User: An arginine sits between an aspartate and a second arginine in a loop of a bacterial polynucleotide kinase, and an antibody Fv is modelled against it.

The target sequence is: MTVAEEIVIFDIDGTLADVSERIHHVKKKPRDWNAFFAGMAQDKAIHSMVRLCNVLHASGIRIILCSGRSEEHRDETVKWLSEKGVRYHDLLLRKDQDRRSDTVVKREMLAAIDKSLILFVVEDRSRVVEMWRSEGLVCLQCAPGEF

The starting Fv is: VH: EVQLVESGGGLIQPGGSLRLSCVVSGFTVSSYWMSWIRQAPGKGLEWVSVISRTGKADYADSVKGRFTISRDSSQNTLYLQMNSLRAEDTAVYYCARVQSYFDAWGQGTLVTVSS VL: DIQMTQSPSPLSASVGDRVTITCQASQDINNYLNWYQQKPGKAPKLLIHDASTLQAGVPSRFSGSGSGTDFTFTISSLQPEDIATYYCQQAIKTPFTFGGGTKVEIK

Predicted starting complex, target first:
């Protein structure tokens, strides 16, 4: 009997990565997204969320990371994930030069995933949490990530 | 002073190949996203291609698989290799610097694809 | 792909007139809309970026407004040197797309 592989989706910024040292770049007007992304390598891991992700991974669950980070930052993101010991199977990123909201981009990422296999999503931003739930998914909001 | 100067345009037969060059000064070509935009005679502007600061490229569907954008940082030059040229590729080709908008443009080089 | 529809095209007006050009996107582009001026035989020149921000050195008679799908470009008092074709362009995602252009003429 073949067991269908169950999926959990994790966000990165504000979920696995502590963005507190760089969030000020995008809370001000005009928002400085370039400065925000320049600081990614220095982020601390959110230990509780990395621990949860790795326990799920060790239990045989497929871990898909869905992030609003651009493809331009893929190598830096993979390096950071490796340095922080995050275990995962797939990393889905925003296409370069795509400035649409996280909800639009992540909904498109979801279209490539079999929703029937998704146990839940772990996310921090309320608007994105609402998007995941509107797609019929269980979504665990791990922080009040309002950015 | 920021300057972009295109060259390499000319008359070519359908199916032919041509390489455009854009020599930039006043900035380093690899420090910005760079783009090619074209304008057929008497027509509007059409985006052709963009290259990222790390060298990753994207293309309009009409040129995908036939055109290749690249750069040489040592010569501070952007390139567009155009293969399998068609009559509908006839246009003035502009290079432009990108920051969410095309803030600096070259003067253009004309490519005519005709039998 | 995001289609950009400009109107009017063409446009004829007198010196001193207020000129308004509209641009409509086929989907939400937030404020990521730019306006370019192209004089005959010349390369395009950026006038306005992010819907309403004037590029340095651009005369204050030029302005832009709007968000979402509907955008407006205005010349408050048309001057003879403003004879040109004006293009809107969305910058929210690739492929970047331009409106069809509005040729402004002095009658």
């Amino acid at each position: 009997m073949t067991v269908a592989e169950e999926i959990v989706i994790f966000d990165i910024d504000g979920t696995l990565a502590d963005v507190s040292e760089r969030i000020h770049h995008v809370k001000k007007k005009p928002r400085d997204w370039n400065a925000f992304f320049a600081g990614m390598a220095q982020d601390k891991a959110i230990h509780s969320m990395v621990r949860l992700c790795n326990v799920l991974h060790a239990s045989g669950i497929r871990i898909i990371l869905c992030s609003g980070r651009s493809e331009e930052h893929r190598d830096e993101t993979v390096k950071w994930l490796s340095e922080k010991g995050v275990r995962y199977h797939d990393l889905l990123l925003r296409k370069d030069q795509d400035r649409r909201s996280d909800t639009v981009v992540k909904r498109e990422m979801l279209a490539a995933i079999d929703k029937s296999l998704i146990l839940f999503v772990v996310e921090d931003r309320s608007r994105v949490v609402e998007m995941w739930r509107s797609e019929g998914l269980v979504c665990l909001q791990c922080a009040p990530g309002e950015f | 002073e920021v300057q972009l100067v295109e060259s390499g345009g000319g008359l070519i037969q359908p199916g032919g190949s041509l390489r455009l060059s854009c020599v930039v000064s006043g900035f380093t070509v690899s420090s910005y996203w760079m783009s090619w935009i074209r304008q057929a005679p008497g027509k509007g502007l059409e985006w052709v291609s963009v290259i990222s600061r790390t060298g990753k490229a994207d293309y309009a569907d009409s040129v995908k698989g036939r055109f290749t954008i690249s750069r040489d940082s040592s010569q501070n030059t952007l390139y567009l290799q155009m293969n399998s040229l068609r009559a509908e590729d006839t246009a003035v080709y502009y290079c432009a610097r990108v920051q969410s908008y095309f803030d600096a443009w070259g003067q253009g080089t004309l490519v005519t694809v005709s039998s | 792909d995001i289609q950009m529809t400009q109107s009017p095209s063409p446009l004829s007006a007198s010196v001193g007139d207020r000129v308004t050009i509209t641009c409509q996107a086929s989907q939400d582009i937030n404020n990521y809309l730019n306006w370019y001026q192209q004089k005959p035989g010349k390369a395009p020149k950026l006038l306005i970026h992010d819907a309403s921000t004037l590029q340095a050195g651009v005369p204050s008679r030029f302005s832009g407004s709007g968000s979402g799908t509907d955008f407006t470009f205005t010349i408050s008092s048309l001057q003879p040197e403003d004879i040109a074709t004006y293009y809107c362009q969305q910058a929210i995602k690739t492929p970047f797309t331009f409106g069809g252009g509005t040729k402004v003429e002095i009658k």

What does this site offer a binder?

Model: That arginine is Arg99, part of a polar stretch running from Lys95 through Asp96, Gln97 and Asp98 to Arg100. A second loop supplies Glu71 and Glu72. The heavy chain (HC) lies mostly over the glutamates and the start of the stretch, and the light chain (LC) follows Gln97 to Arg100. Antibody residues carry HC or LC and are numbered sequentially along each chain, while unlabelled residues are the target's. All structures and outcomes here come from computation, not experiment.

User: With the starting Fv as the current lead, what comes of mutating HC arginine 53 to leucine, HC lysine 56 to alanine, HC aspartate 58 to serine and LC isoleucine 92 to proline?

Model: A predicted loss. In the lead, HC Arg53 forms a salt bridge with Glu72, HC Lys56 hydrogen-bonds to the Glu71 backbone, and HC Asp58 pairs with Lys95. LC Ile92 rests on Arg99 and Arg100 and shares a backbone hydrogen bond with Arg99. The mutant removes three charges and constrains that backbone with proline, but its placement is too uncertain to show which matters.

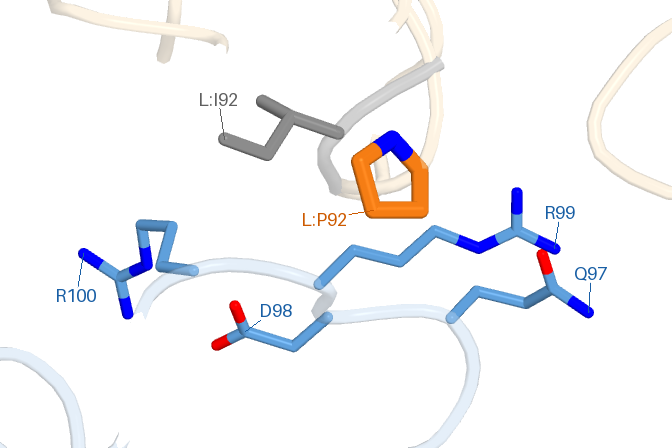
LC isoleucine 92 to proline, overlaid on the earlier pose beside Gln97 to Arg100, with the old side chain gray, the new one orange and target residues blue. Here and below, any dashes link polar atoms that lie close in one sampled model; the text follows the consensus of the predictions, so the two can differ.

User: And LC phenylalanine 96 to tyrosine alone?

Model: The prediction is a loss. LC Phe96 packs against Gln97, and tyrosine adds only a hydroxyl to that ring. The mutant has no dependable pose, so the cause stays open.

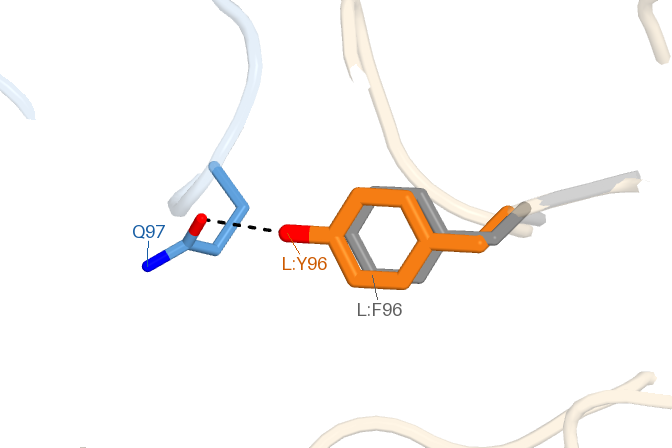
LC phenylalanine 96 to tyrosine, with Gln97.

User: What about HC tryptophan 33 to phenylalanine, LC alanine 91 to proline and LC phenylalanine 96 to methionine?

Model: Together they bring a large predicted loss. HC Trp33 spans Glu72, Asp96 and Gln97, LC Ala91 grazes Arg99, and LC Phe96 leans on Gln97. Two side chains around Gln97 change shape while proline stiffens LC CDR3. The new contacts cannot be resolved, and no single mutation can be blamed.

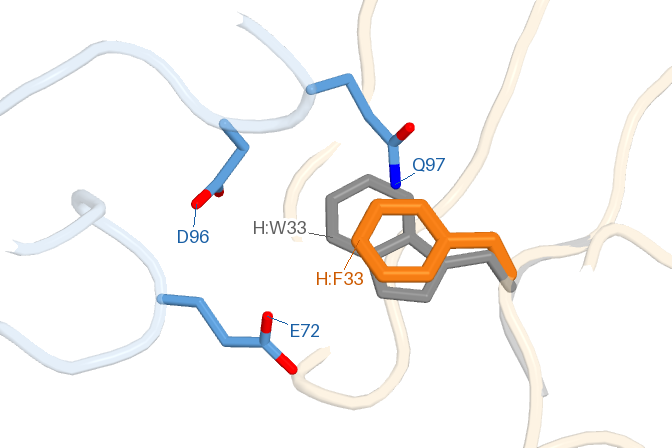
HC tryptophan 33 to phenylalanine, overlaid on the earlier pose with Glu72, Asp96 and Gln97.

User: How does LC tyrosine 32 to glutamate fare?

Model: It gives a large predicted loss. LC Tyr32, in CDR1, packs against Arg99, and the mutant finds no reliable placement. Glutamate could in principle pair with arginine, but an aromatic ring offers a broad face for the flat guanidinium group and its carbon chain. That surface probably counts for more here than opposite charge.

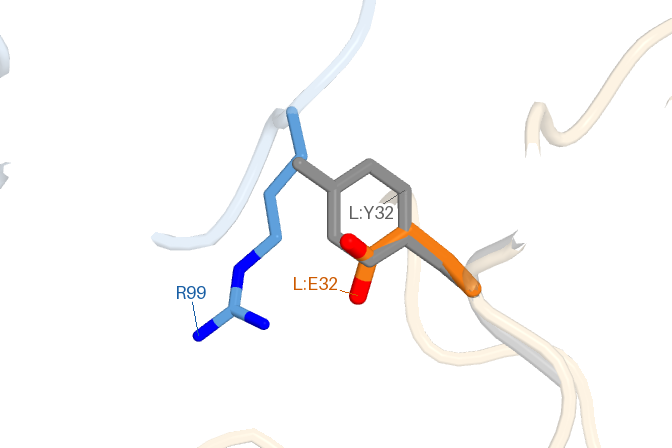
LC tyrosine 32 to glutamate, overlaid on the earlier pose with Arg99.

User: Suppose the mutations are LC tyrosine 32 to proline, LC alanine 91 to serine and LC phenylalanine 96 to valine.

Model: The predicted loss is large again. The rings that meet Arg99 and Gln97 both give way to small side chains, and the alanine near Arg99 turns polar. No trustworthy pose emerges. The result fits a need for LC Tyr32, though it does not isolate one.

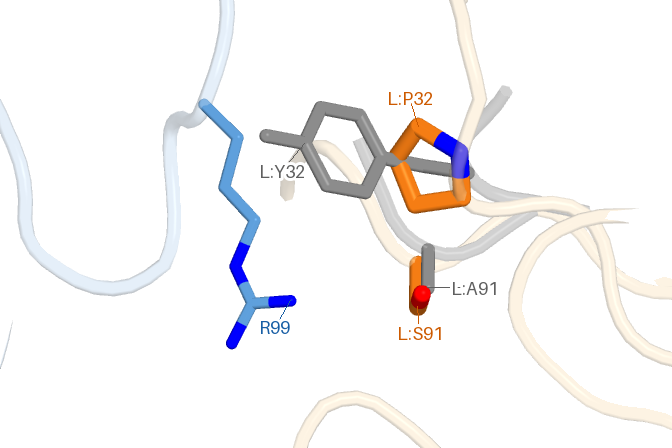
LC alanine 91 to serine and LC tyrosine 32 to proline, overlaid on the earlier pose with Arg99.

User: What does HC arginine 53 to histidine do?

Model: It causes a large predicted loss. Histidine is shorter and mostly neutral, a poor substitute in the salt bridge from HC CDR2 to Glu72. With the mutant's position unresolved, though, the missing bridge cannot be established as the cause.

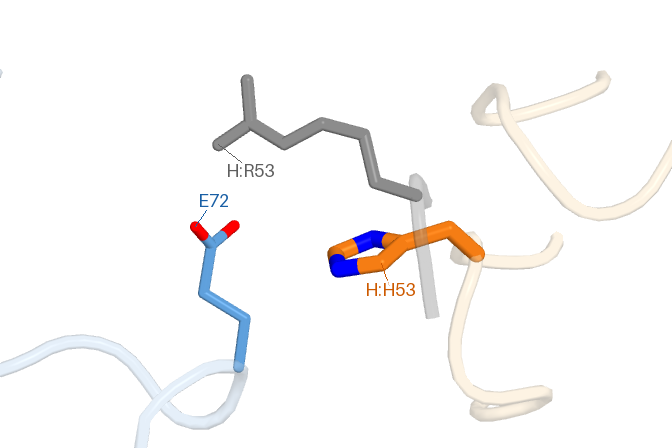
HC arginine 53 to histidine, with Glu72.

User: Take HC serine 100 to glutamine, with LC isoleucine 92 to glutamate, LC threonine 94 to serine and LC phenylalanine 96 to tyrosine.

Model: This mutant shows a large predicted loss. HC Ser100 hydrogen-bonds to Arg99, while the three LC residues line Gln97 to Arg100, with LC Thr94 bonded backbone to backbone with Gln97. The replacements cannot be placed with confidence. The tyrosine is unfavorable alone, and the other three may add to that.

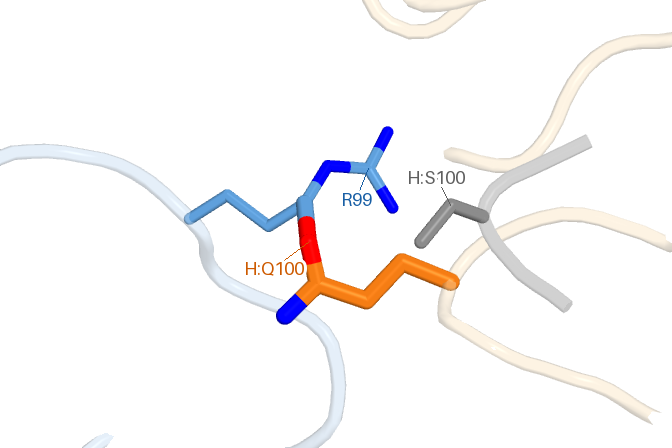
HC serine 100 to glutamine, with Arg99.

User: And HC tryptophan 33 to threonine, LC tyrosine 32 to glutamine and LC alanine 91 to tryptophan?

Model: They amount to a predicted loss. The rings against Gln97 from the HC and Arg99 from the LC disappear, and a bulky one arrives where alanine just reaches Arg99. The pose is uncertain, so lost packing and crowding are only possibilities.

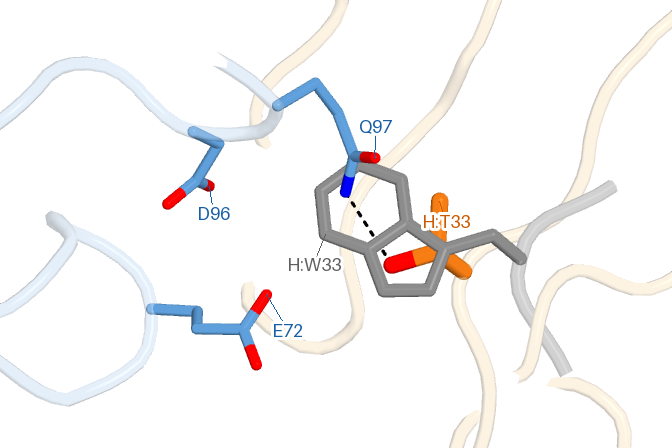
HC tryptophan 33 to threonine, with Glu72, Asp96 and Gln97.

User: How about HC lysine 56 to arginine?

Model: That is a predicted gain, and the mutant becomes the current lead. Lysine hydrogen-bonds to the Glu71 backbone, whereas arginine packs on Glu71 and forms salt bridges with both Glu71 and Asp96. Its longer reach and forked tip seem suited to linking the two acidic loops. The gain comes even though LC Thr94 loses its backbone bond to Gln97.

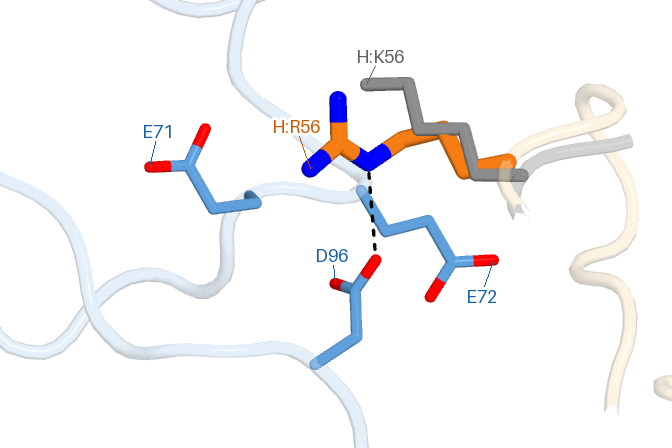
HC lysine 56 to arginine, with Glu71, Glu72 and Asp96.

User: On that lead, what follows from HC tyrosine 32 to lysine, HC arginine 53 to proline and LC phenylalanine 96 to arginine?

Model: The prediction is essentially unchanged, so the lead stays. HC position 32 has no stable target contact either way. HC Pro53 gives up the salt bridge and only brushes Glu72, while LC Arg96 trades packing for hydrogen bonds to Gln97, including its backbone. These effects may cancel, and the Glu72 bridge appears dispensable in this setting.

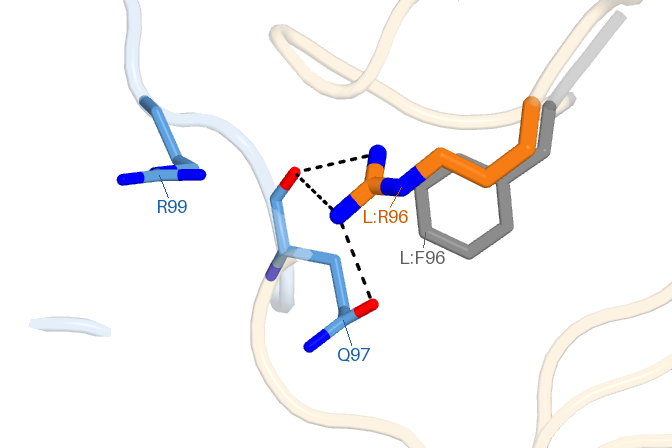
LC phenylalanine 96 to arginine, with Gln97 and Arg99.

User: What of HC tryptophan 33 to serine, LC asparagine 31 to aspartate and LC lysine 93 to isoleucine?

Model: A predicted gain results, and all three carry forward into the current lead. LC Lys93 packs on Asp98 and Arg100 but puts a positive charge near that arginine. Isoleucine keeps the packing without the likely repulsion. HC Ser33 sheds the tryptophan's broad contact and hardly reaches Gln97, while HC Thr54 now packs on Glu72 and LC Thr94 regains its backbone bond. LC position 31 stays out of steady contact. Charge relief is a plausible contributor, but the credit cannot be divided.

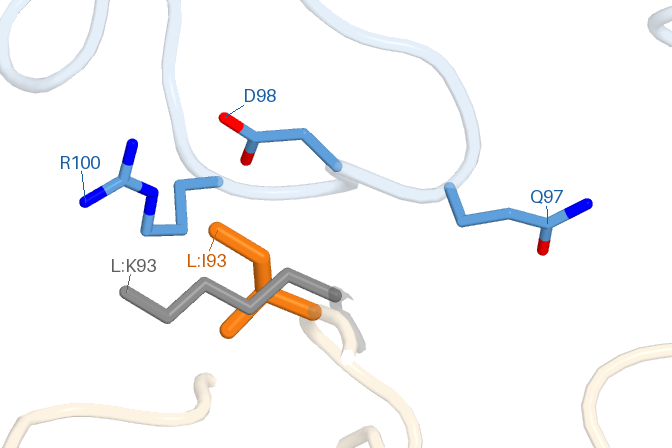
LC lysine 93 to isoleucine, with Gln97, Asp98 and Arg100.

User: Consider LC aspartate 31 to asparagine, LC isoleucine 92 to leucine, LC isoleucine 93 to threonine and LC phenylalanine 96 to arginine.

Model: The set yields a predicted loss. LC Asn31 makes no steady contact, and LC Leu92 keeps the isoleucine's contacts. LC Thr93 and LC Arg96 add hydrogen bonds to Asp98 and Gln97 respectively, HC Ser52 bonds to Asp96, and LC Asp50 pairs with Arg99. However, HC Arg56 loses its bridge to Asp96, and the backbone bonds from LC Ala91 to Arg99 and LC Thr94 to Gln97 vanish. The new polar contacts apparently do not make up for these.

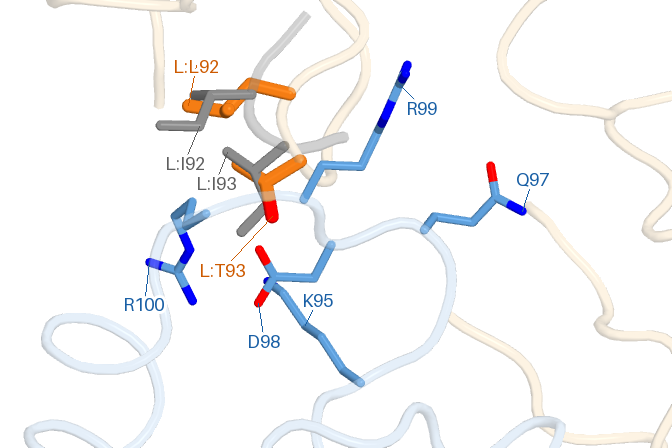
LC isoleucine 92 to leucine and LC isoleucine 93 to threonine, with Lys95 and Gln97 to Arg100.

User: What happens with HC aspartate 58 to asparagine, HC serine 100 to alanine, LC isoleucine 29 to valine and LC serine 52 to threonine?

Model: They deliver a predicted gain and join the current lead. By now HC Asp58 has no steady partner, and asparagine lightly touches Asp96 and Gln97. HC position 100 skims Arg99 before and after, neither LC position makes lasting contact, and HC Val50 begins packing on Gln97. Removing a negative charge near Asp96 may help, but these small shifts explain little.

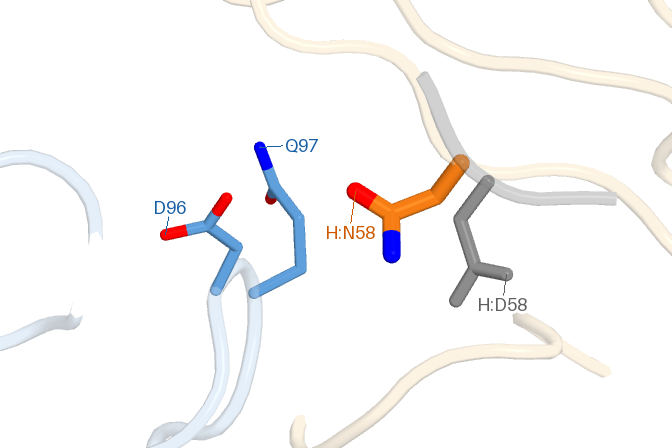
HC aspartate 58 to asparagine, with Asp96 and Gln97.

User: And HC threonine 54 to valine?

Model: A loss is predicted. Threonine both packs on Glu72 and hydrogen-bonds to it, while the similarly shaped valine only packs. HC Ala100 picks up packing on Arg99, which does not compensate. The comparison points to the hydroxyl as a useful partner for Glu72.

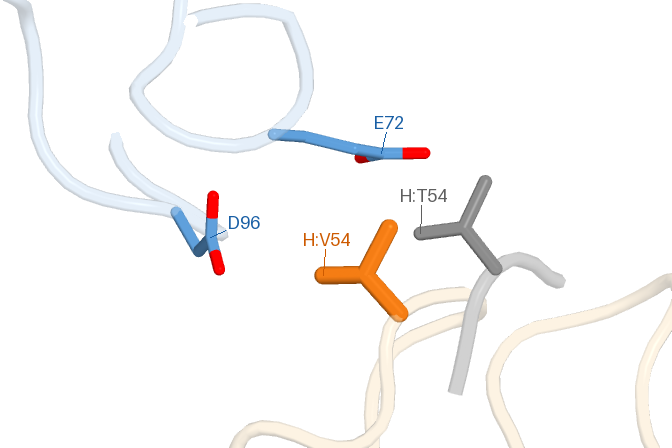
HC threonine 54 to valine, with Glu72 and Asp96.

User: What about LC threonine 94 to glutamine?

Model: It comes out as a predicted loss. Glutamine still packs on Gln97, but the backbone bond disappears, as does packing from HC Val50. Compact, branched threonine probably holds this part of CDR3 in better register with the target loop.

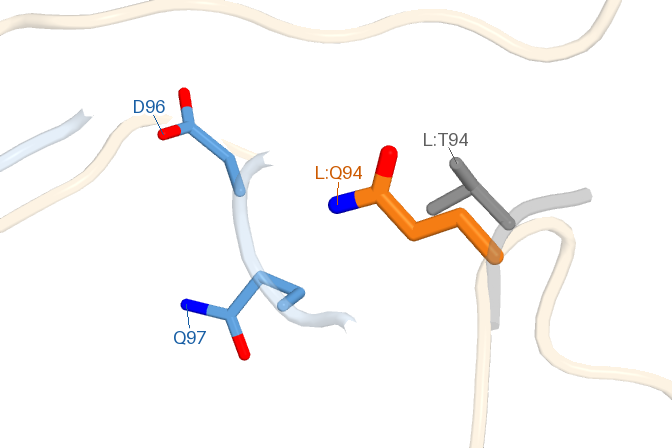
LC threonine 94 to glutamine, with Asp96 and Gln97.

User: How do HC arginine 56 to threonine, HC alanine 100 to threonine, LC isoleucine 92 to valine and LC threonine 94 to arginine fare?

Model: Their combined effect is a predicted loss. HC Thr56 scarcely reaches Asp96, giving up the salt bridge and the packing across both loops. LC Arg94 bonds to the Asp96 backbone in place of Gln97's, LC Val92 preserves its contacts, and HC Thr100 packs on Arg99. HC Ser33 bonds to Gln97 and HC Arg53 pairs with Glu72, but HC Val50 loses its packing and HC Thr54 its hydrogen bond. The single mutants make HC position 56 and LC position 94 the likeliest causes.

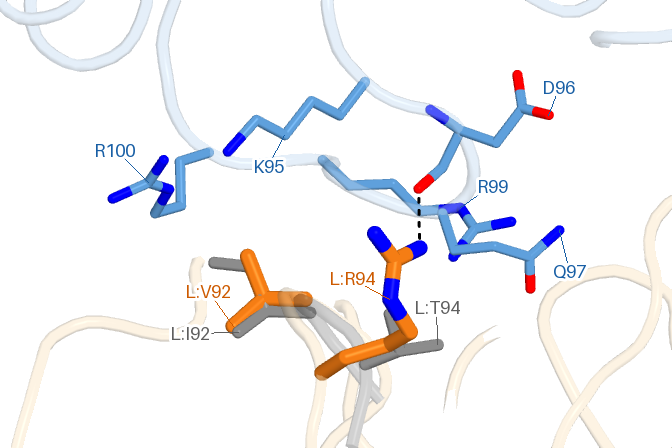
LC isoleucine 92 to valine and LC threonine 94 to arginine, with Lys95, Asp96, Gln97, Arg99 and Arg100.

User: Which design is best overall?

Model: The current lead, a large predicted gain over the start, with a moderately confident interface. It carries HC Ser33, Arg56, Asn58 and Ala100, and LC Val29, Asp31, Thr52 and Ile93.

Its sequence is: VH: EVQLVESGGGLIQPGGSLRLSCVVSGFTVSSYSMSWIRQAPGKGLEWVSVISRTGRANYADSVKGRFTISRDSSQNTLYLQMNSLRAEDTAVYYCARVQAYFDAWGQGTLVTVSS VL: DIQMTQSPSPLSASVGDRVTITCQASQDVNDYLNWYQQKPGKAPKLLIHDATTLQAGVPSRFSGSGSGTDFTFTISSLQPEDIATYYCQQAIITPFTFGGGTKVEIK

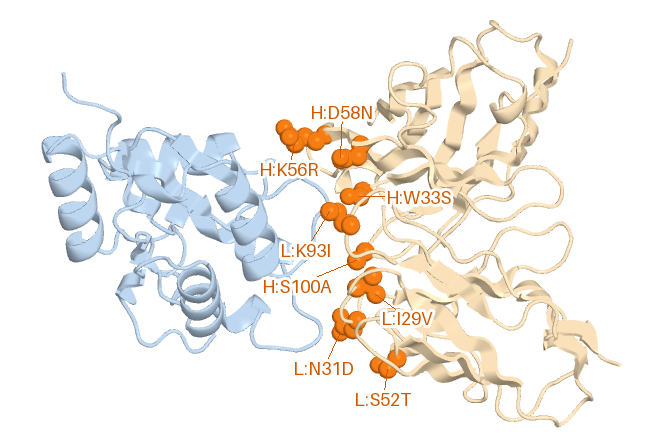
The final complex, with the target pale blue, the binder pale orange and side chains that differ from the start as orange spheres.

User: So what does this target want from a binder?

Model: On the acidic side, the predictions favor a long cation and small hydrogen-bond donors. HC Arg56 pairs with Asp96 while lying across Glu71 and Glu72, and HC Ser52 and HC Thr54 bond to Glu72. HC Arg53 ends up bonded to Asn34 in a helix.

Along Gln97 to Arg100, they favor backbone pairing supported by uncharged side chains. LC Ala91, Ile92 and Thr94 supply the backbone bonds, LC Tyr32 covers Arg99, LC Ile93 rests on Asp98 and Arg100, and LC Phe96 and HC Val50 pack on Gln97.

They disfavor losing the ring at LC position 32 or the hydroxyl at HC position 54, along with histidine at HC position 53, tyrosine at LC position 96 and long side chains at LC position 94. More tentatively, they argue against a positive charge beside Arg100, and against adding side-chain hydrogen bonds at the expense of the backbone pairing.